Engineer: The target is an HPt domain-containing protein from Bacteroidota.

Target sequence: MHHSPDALAGFSLYLKGKVSDSIKSALDSWGLVVYSGDSFQEDVHYDLVIEKDQIPMKDSDSIFQFLSDNFPPVPAVRADEKAINLLYKDMPELILEVNTLAKASLQEDLEVLRSANDLDVTASILHKMKTTLAHIGYIGLQSEVVAWERIWKHGQGQSSRFENWTDHKDSLLSRISAVEELL

Starting minibinder: DDEKEIKKLERLLEFEEDYRKFILPDDDFSDLSRKILEKLEKIVKKFLREWLRKFRRRRRERRR

Backbone model:
């Protein structure tokens, strides 16, 4: 059974326990943001929290189906506070300025993207947003943007979540707009 | 006191280097990344000027 690369992009998974490198690689290939081990963080919202003994460890098809059945329909919009703190650890005062610059950047890019008819323009703006989202710790949204960029570059590994941009554009832009408003 | 300030400077320089590595994979150098680098450079320069001023003052006081 083949599964599209990035098919689960944007979802966050907390997995209690240690898994093999091959399972970890499969999870990453589907675009998941994976947290594991003893690092449960109460201030981080996970789309799914499971123990490793709840996952069918037989093969990747079983794992993919289990995750697909248990994730919510749409990934939650949230910042990864650990990623933010790690990136700015020696300069936490920079976070406020980064948020200000990111807000302005997203606001401008959203305006362009709402009216864009040209896929080259769309891809260019999403590429910029990928960087902006990384700076403010929105790793899930960044992963979704990366998934769209890869499909346009390579034309492969599509899933129902990433096959028709015009069908999914408003949902993605609404969630990025919510980030901009929070900044 | 001097050792504490030197360690602060080392951490700031290390952070600037780490940040440059963070943005390095982006072939299209974004306006956001450039503005952050400019801010970091100003912070490092300000800290260095203040440290040098304190260092020069301490040397003058020792010579007396």
């Amino acid at each position: 059974m083949h599964h599209s690369p990035d098919a689960l992009a944007g979802f966050s998974l907390y997995l209690k326990g240690k898994v093999s490198d091959s399972i970890k690689s499969a999870l990453d290939s589907w675009g998941l943001v994976v947290y594991s081990g003893d690092s449960f963080q109460e201030d981080v919202h996970y789309d799914l929290v499971i123990e490793k003994d709840q996952i069918p460890m037989k093969d990747s098809d079983s794992i993919f189906q289990f995750l697909s059945d248990n994730f919510p329909p749409v990934p939650a919009v949230r910042a990864d506070e650990k990623a933010i703190n790690l990136l700015y650890k020696d300069m936490p005062e920079l976070i406020l300025e980064v948020n200000t610059l990111a807000k302005a950047s997203l606001q401008e890019d959203l305006e362009v993207l709402r009216s864009a008819n040209d896929l080259d323009v769309t891809a260019s703006i999403l590429h910029k947003m990928k960087t902006t989202l990384a700076h403010i710790g929105y790793i899930g949204l960044q992963s979704e943007v990366v998934a769209w960029e890869r499909i346009w570059k390579h034309g492969q590994g599509q899933s129902s979540r990433f096959e028709n941009w015009t069908d999914h554009k408003d949902s993605l832009l609404s969630r990025i707009s919510a980030v901009e408003e929070l900044l | 006191d001097d050792e504490k300030e030197i360690k602060k400077l080392e951490r700031l320089l290390e952070f600037e280097e780490d940040y440059r590595k963070f943005i390095l994979p982006d072939d299209d150098f974004s306006d956001l990344s450039r503005k952050i680098l400019e801010k970091l450079e100003k912070i490092v320069k300000k800290f260095l000027r203040e440290w040098l001023r304190k260092f020069r003052r301490r040397r003058r006081e020792r010579r007396r």

Analyst: Every structure and binding outcome here is computed, and none is measured.

Engineer: Imagine the binder with Y19->L and F22->N in its first helix. How does its affinity compare?

Analyst: It is predicted to be lower, with no reliable binding pose. Y19 hydrogen-bonds to target H135, and F22 rests against target L87, A134 and H135. Removing both rings probably strips that patch of its cover. The starting design remains the baseline.

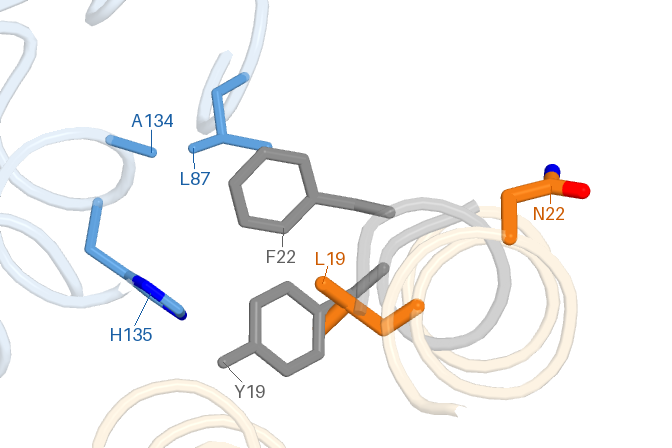
Y19->L and F22->N overlaid on the earlier pose near target L87, A134 and H135, with old side chains gray, new ones orange and target residues blue. Only one of the repeated predictions is pictured each time, with dashes for its possible hydrogen bonds; some don't hold up in repeat predictions, and the text doesn't count them.

Engineer: Are E16->I, F22->E and, in the second helix, I36->L worth keeping?

Analyst: Not especially; predicted binding barely changes, so the baseline stays. Position 16 has no steady contact either way. E22 gives up the ring's contacts, while L36 keeps target V98 and adds L101. Either F22 is dispensable or gains elsewhere offset its loss.

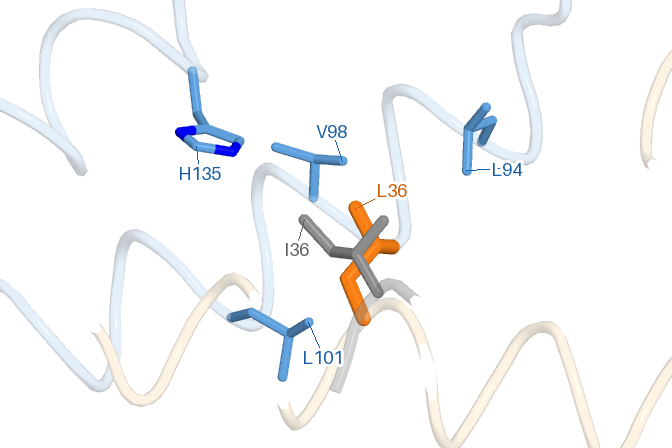
I36->L with target L94, V98, L101 and H135.

Engineer: Would D18->S with L32->A improve on the baseline?

Analyst: No, it is a predicted step backward, without a dependable pose. D18 has no steady contact here, but L32, in the second helix, lies against target L101, T132 and H135. Alanine probably leaves that space unfilled.

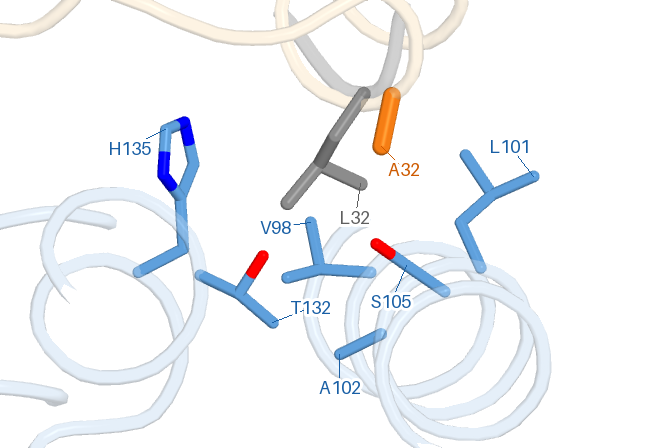
L32->A overlaid on the earlier pose, facing target L101, T132 and H135.

Engineer: Do F15->W, L32->F and I36->L together keep, gain or lose binding?

Analyst: They are expected to gain binding, and become the baseline. W15, in the first helix, retains contact with target Y88, M91 and L94, lets go of D90, and hydrogen-bonds to the L87 backbone, which phenylalanine cannot do. F32 adds target A102 to leucine's contacts, L36 stays on V98, and binder F22 disengages. The larger rings plausibly fill the surface better, though no replacement is isolated.

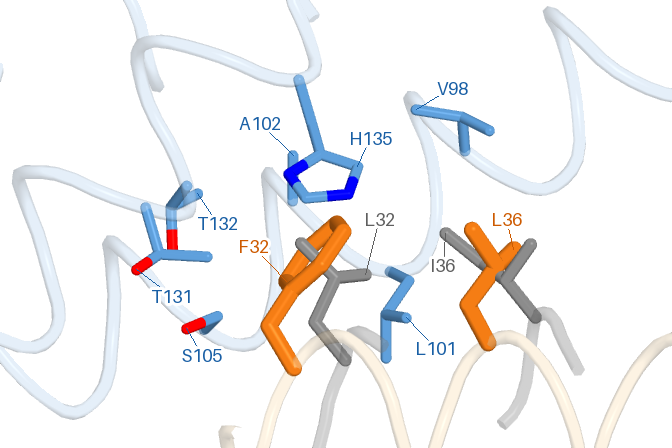
L32->F and I36->L with target V98, L101, A102, T132 and H135.

Engineer: Is Y19->H with F32->M beneficial?

Analyst: No, it is predicted to be highly detrimental, and no convincing pose emerges. Both original rings touch target H135. Histidine has less reach than tyrosine and methionine lacks a flat face, so either could undo that fit.

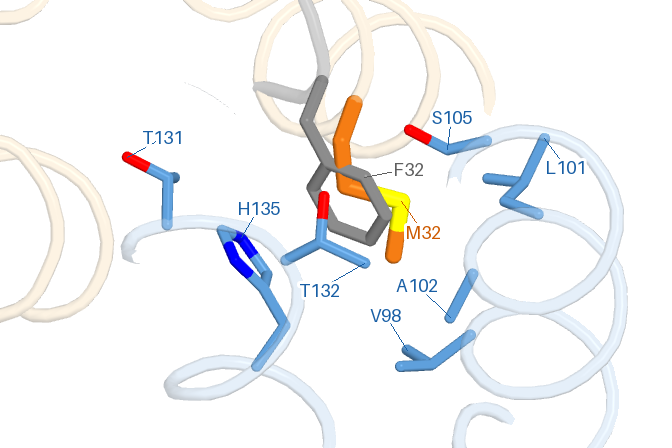
F32->M with target L101, A102, T132 and H135.

Engineer: Does the binder hold more tightly with D18->E and K39->R?

Analyst: Yes, more tightly in the model, making this the baseline. R39, in the second helix, keeps lysine's salt bridge to target E97 and contact with L101. E18 only grazes target K89, where aspartate had formed a salt bridge. Arginine's broad charged group may suit E97, but the contacts do not explain the gain.

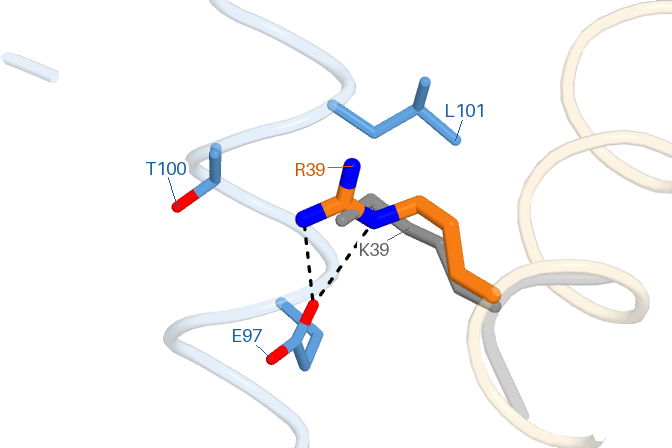
K39->R with target E97, T100 and L101.

Engineer: Suppose the second helix takes L40->A and I43->L. What happens to affinity?

Analyst: Predicted affinity rises, and both carry into the baseline. A40 gives up contact with target L94, and position 43 shifts from target E97 to E93. Meanwhile binder L12 gains target M91, and R11 and W15 pack against K89, although R11 loses its backbone hydrogen bond there. Less bulk may let the first helix settle differently.

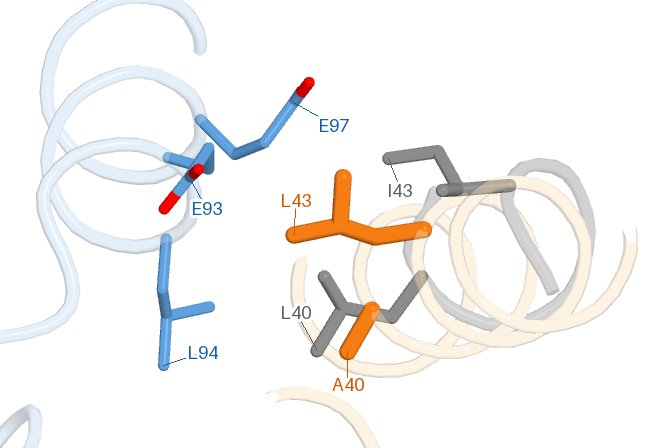
L40->A and I43->L with target E93, L94 and E97.

Engineer: Would L12->M and K35->E be worth adopting?

Analyst: No, predicted binding declines sharply. In the first helix, M12 keeps target M91 but loses L94, and binder R11 slips off K89 and M91. E35, in the second, still touches target L101, but its negative charge may be unwelcome on a face bearing E97.

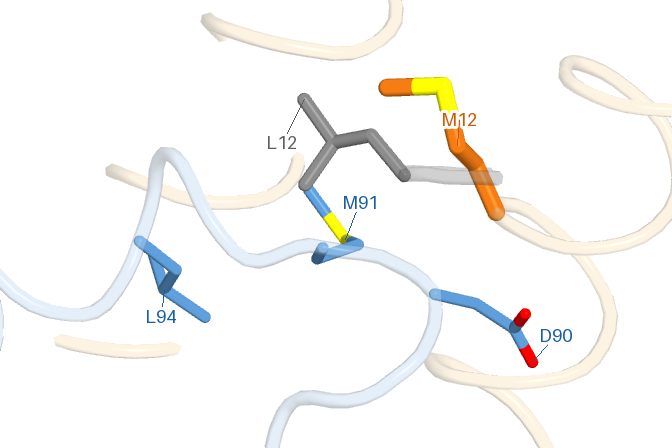
L12->M with target D90, M91 and L94.

Engineer: Is R39->D with F47->H an improvement?

Analyst: No, it is a large predicted setback, with no trustworthy pose. Aspartate puts a like charge where arginine pairs with target E97, probably causing repulsion. Further along that helix, F47 lies against target E93, and changing it may also matter.

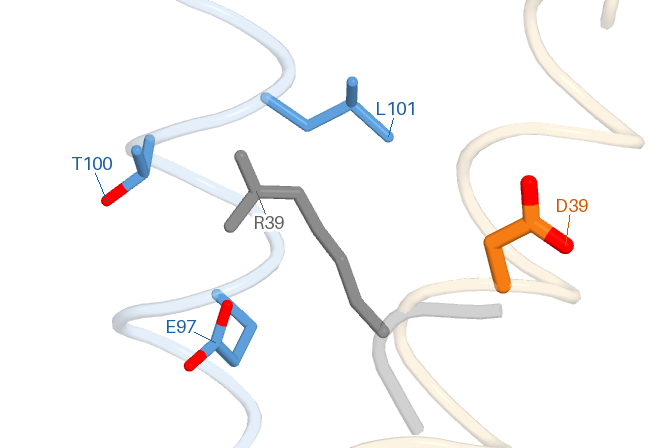
R39->D overlaid on the earlier pose near target E97, T100 and L101.

Engineer: What is expected from S33->K, K45->E and K46->R in the second helix?

Analyst: They are likely to keep binding as it is, so the baseline stands. K33 lies against target T131 and H135, where serine only brushes H135. R46 just reaches target E93, and position 45 stays out of contact. Extra contact need not bring a predicted gain.

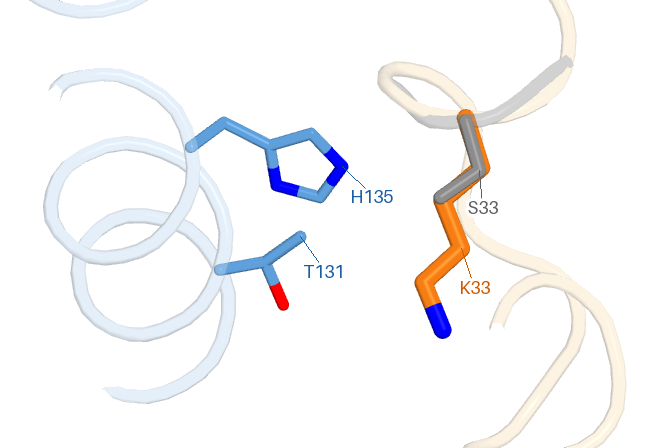
S33->K with target T131 and H135.

Engineer: Do R11->K, L36->A and F47->L benefit engagement?

Analyst: No, the predicted harm is large. K11 merely skims target D90, whereas arginine lies along K89 and M91. A36 scarcely reaches target V98, and position 47 moves from E93 to M91. Lost hydrophobic packing on V98 is a plausible cause.

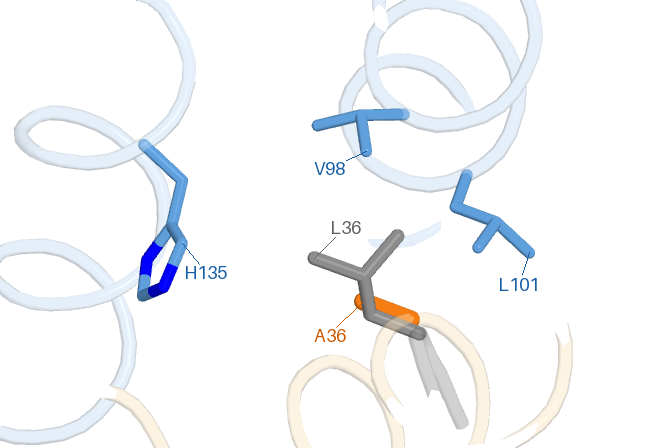
L36->A with target V98, L101 and H135.

Engineer: Is binding tighter with L12->R, Y19->W and R39->D?

Analyst: No, it is modelled as far weaker, with no settled pose. Arginine brings charge to hydrophobic target M91 and L94, tryptophan removes the hydroxyl beside H135, and aspartate again faces E97. Any could be responsible.

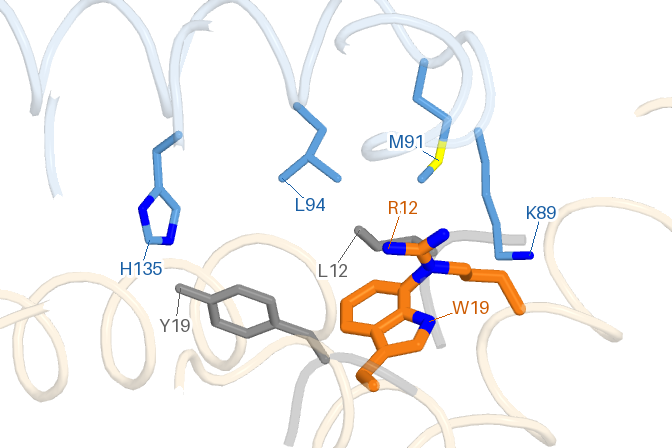
L12->R and Y19->W overlaid on the earlier pose near target K89, M91, L94 and H135.

Engineer: How would affinity compare with L12->K and K35->G?

Analyst: It is predicted to be much lower. K12 gains a salt bridge to target E93 and a hydrogen bond to the D90 backbone, but loses L94, while binder K8 loses its own bridge to E93. G35 hardly touches target L101 and may loosen the helix. The new polar contacts apparently cannot compensate.

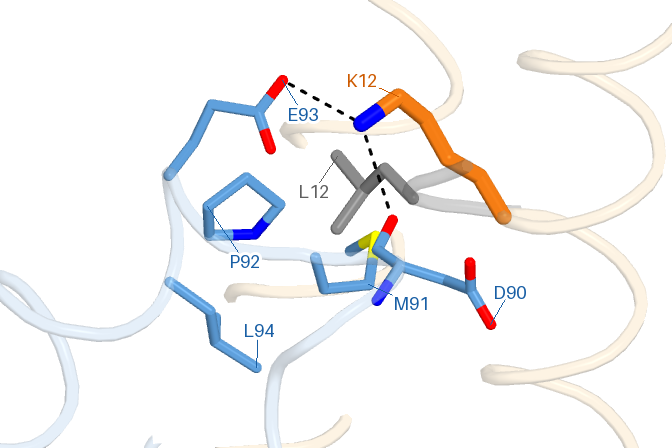
L12->K with target D90, M91, E93 and L94.

Engineer: Are E18->F and L43->I worth keeping?

Analyst: No, predicted binding falls steeply. In this baseline E18 does form a salt bridge with target K89, which phenylalanine cannot. I43 returns from target E93 to E97, while binder L12 loses L94 and F47 loses E93. Both charge pairing and side-chain shape may contribute.

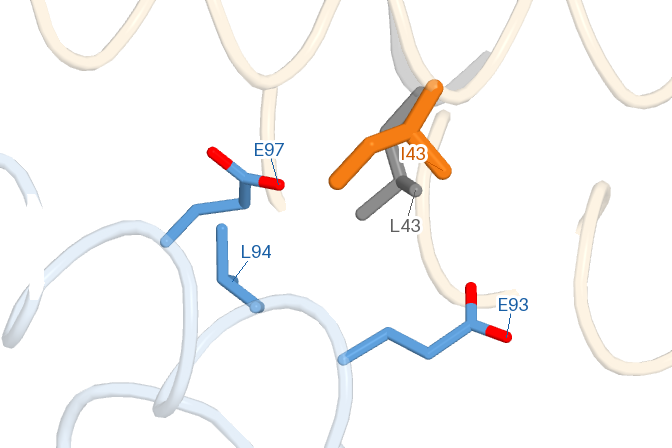
L43->I with target E93, L94 and E97.

Engineer: Would Y19->W with K35->P improve on the baseline?

Analyst: No, it is predicted to be far worse, and the pose is uncertain. Tryptophan may not reproduce tyrosine's hydrogen bond to target H135, and proline probably distorts the second helix where lysine meets target L101.

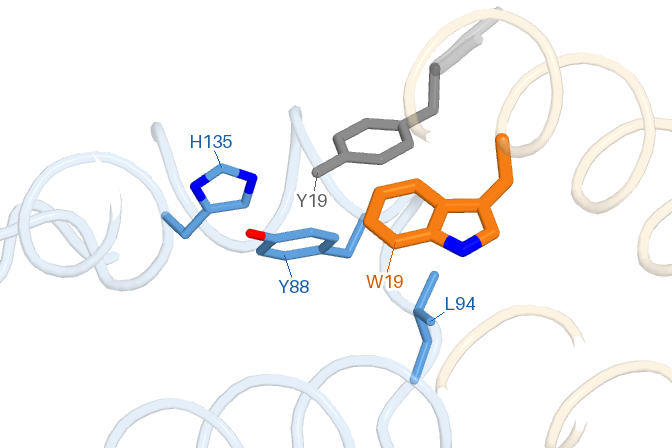
Y19->W overlaid on the earlier pose near target Y88, L94 and H135.

Engineer: Do R11->K, R20->E and K45->E keep, gain or lose binding?

Analyst: They are expected to keep it, leaving the baseline unchanged. K11 preserves contact with target K89 and M91 and hydrogen-bonds to the K89 backbone. Positions 20 and 45 have no steady contacts. This suggests the earlier loss involving R11->K owes more to L36->A or F47->L.

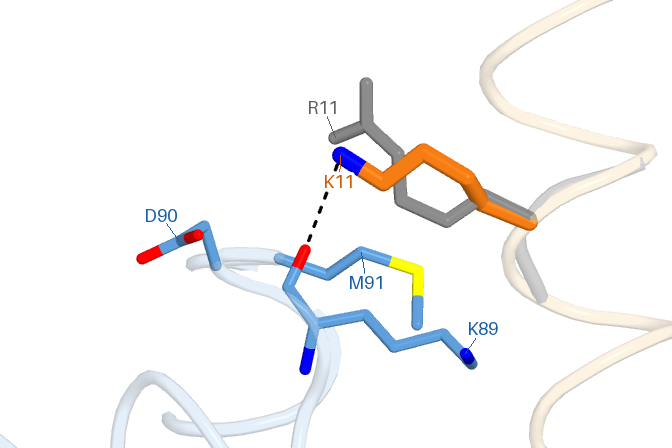
R11->K with target K89, D90 and M91.

Engineer: Is W15->S with F32->L beneficial?

Analyst: No, it is strongly detrimental in the prediction, with no credible pose. W15 spans target L87, Y88, K89, M91 and L94, and F32 covers L101, A102, S105, T132 and H135. Leucine serves at 32 in the starting design, so serine is the likelier culprit.

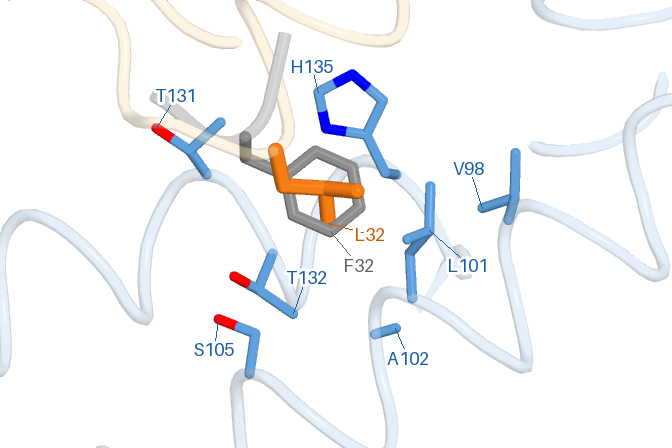
F32->L with target L101, A102, S105, T132 and H135.

Engineer: Which design comes out best overall?

Analyst: The baseline carrying F15->W, D18->E, L32->F, I36->L, K39->R, L40->A and I43->L. It is predicted to bind far better than the start, with a confidently modelled interface.

Its sequence: DDEKEIKKLERLLEWEEEYRKFILPDDDFSDFSRKLLERAEKLVKKFLREWLRKFRRRRRERRR

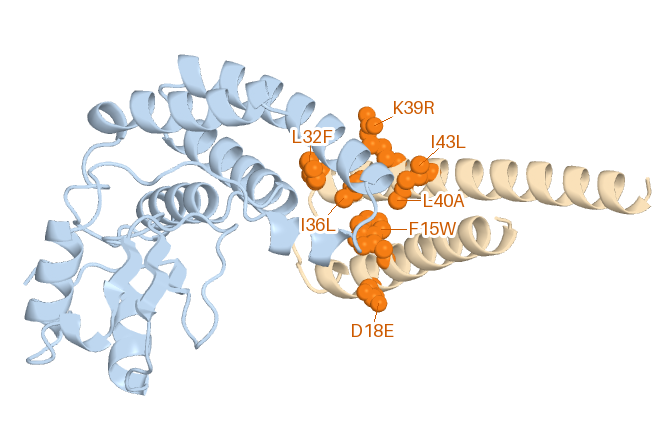
The whole final complex, with the target pale blue, the binder pale orange and side chains differing from the start as orange spheres.

Engineer: What does this target want from a binder?

Analyst: The predictions favor an aromatic and hydrophobic center: binder W15 and L12 over target M91 and L94, L36 on V98, F32 between L101 and H135, and Y19 hydrogen-bonded to H135. Around it they favor complementary charges, with binder R39 opposite E97, E18 opposite K89 and K8 opposite E93. The preferred design also has lysine at 35, alanine at 40, and L43 and F47 against target E93. Position 11 accepts arginine or lysine, and 20 and 45 tolerate charge reversal.

The predictions argue against small side chains at 15, 32 or 36, replacing Y19, positive charge at 12, acids at 35 or 39, and glycine or proline at 35. Since the replacements come in groups, each of these preferences remains an inference.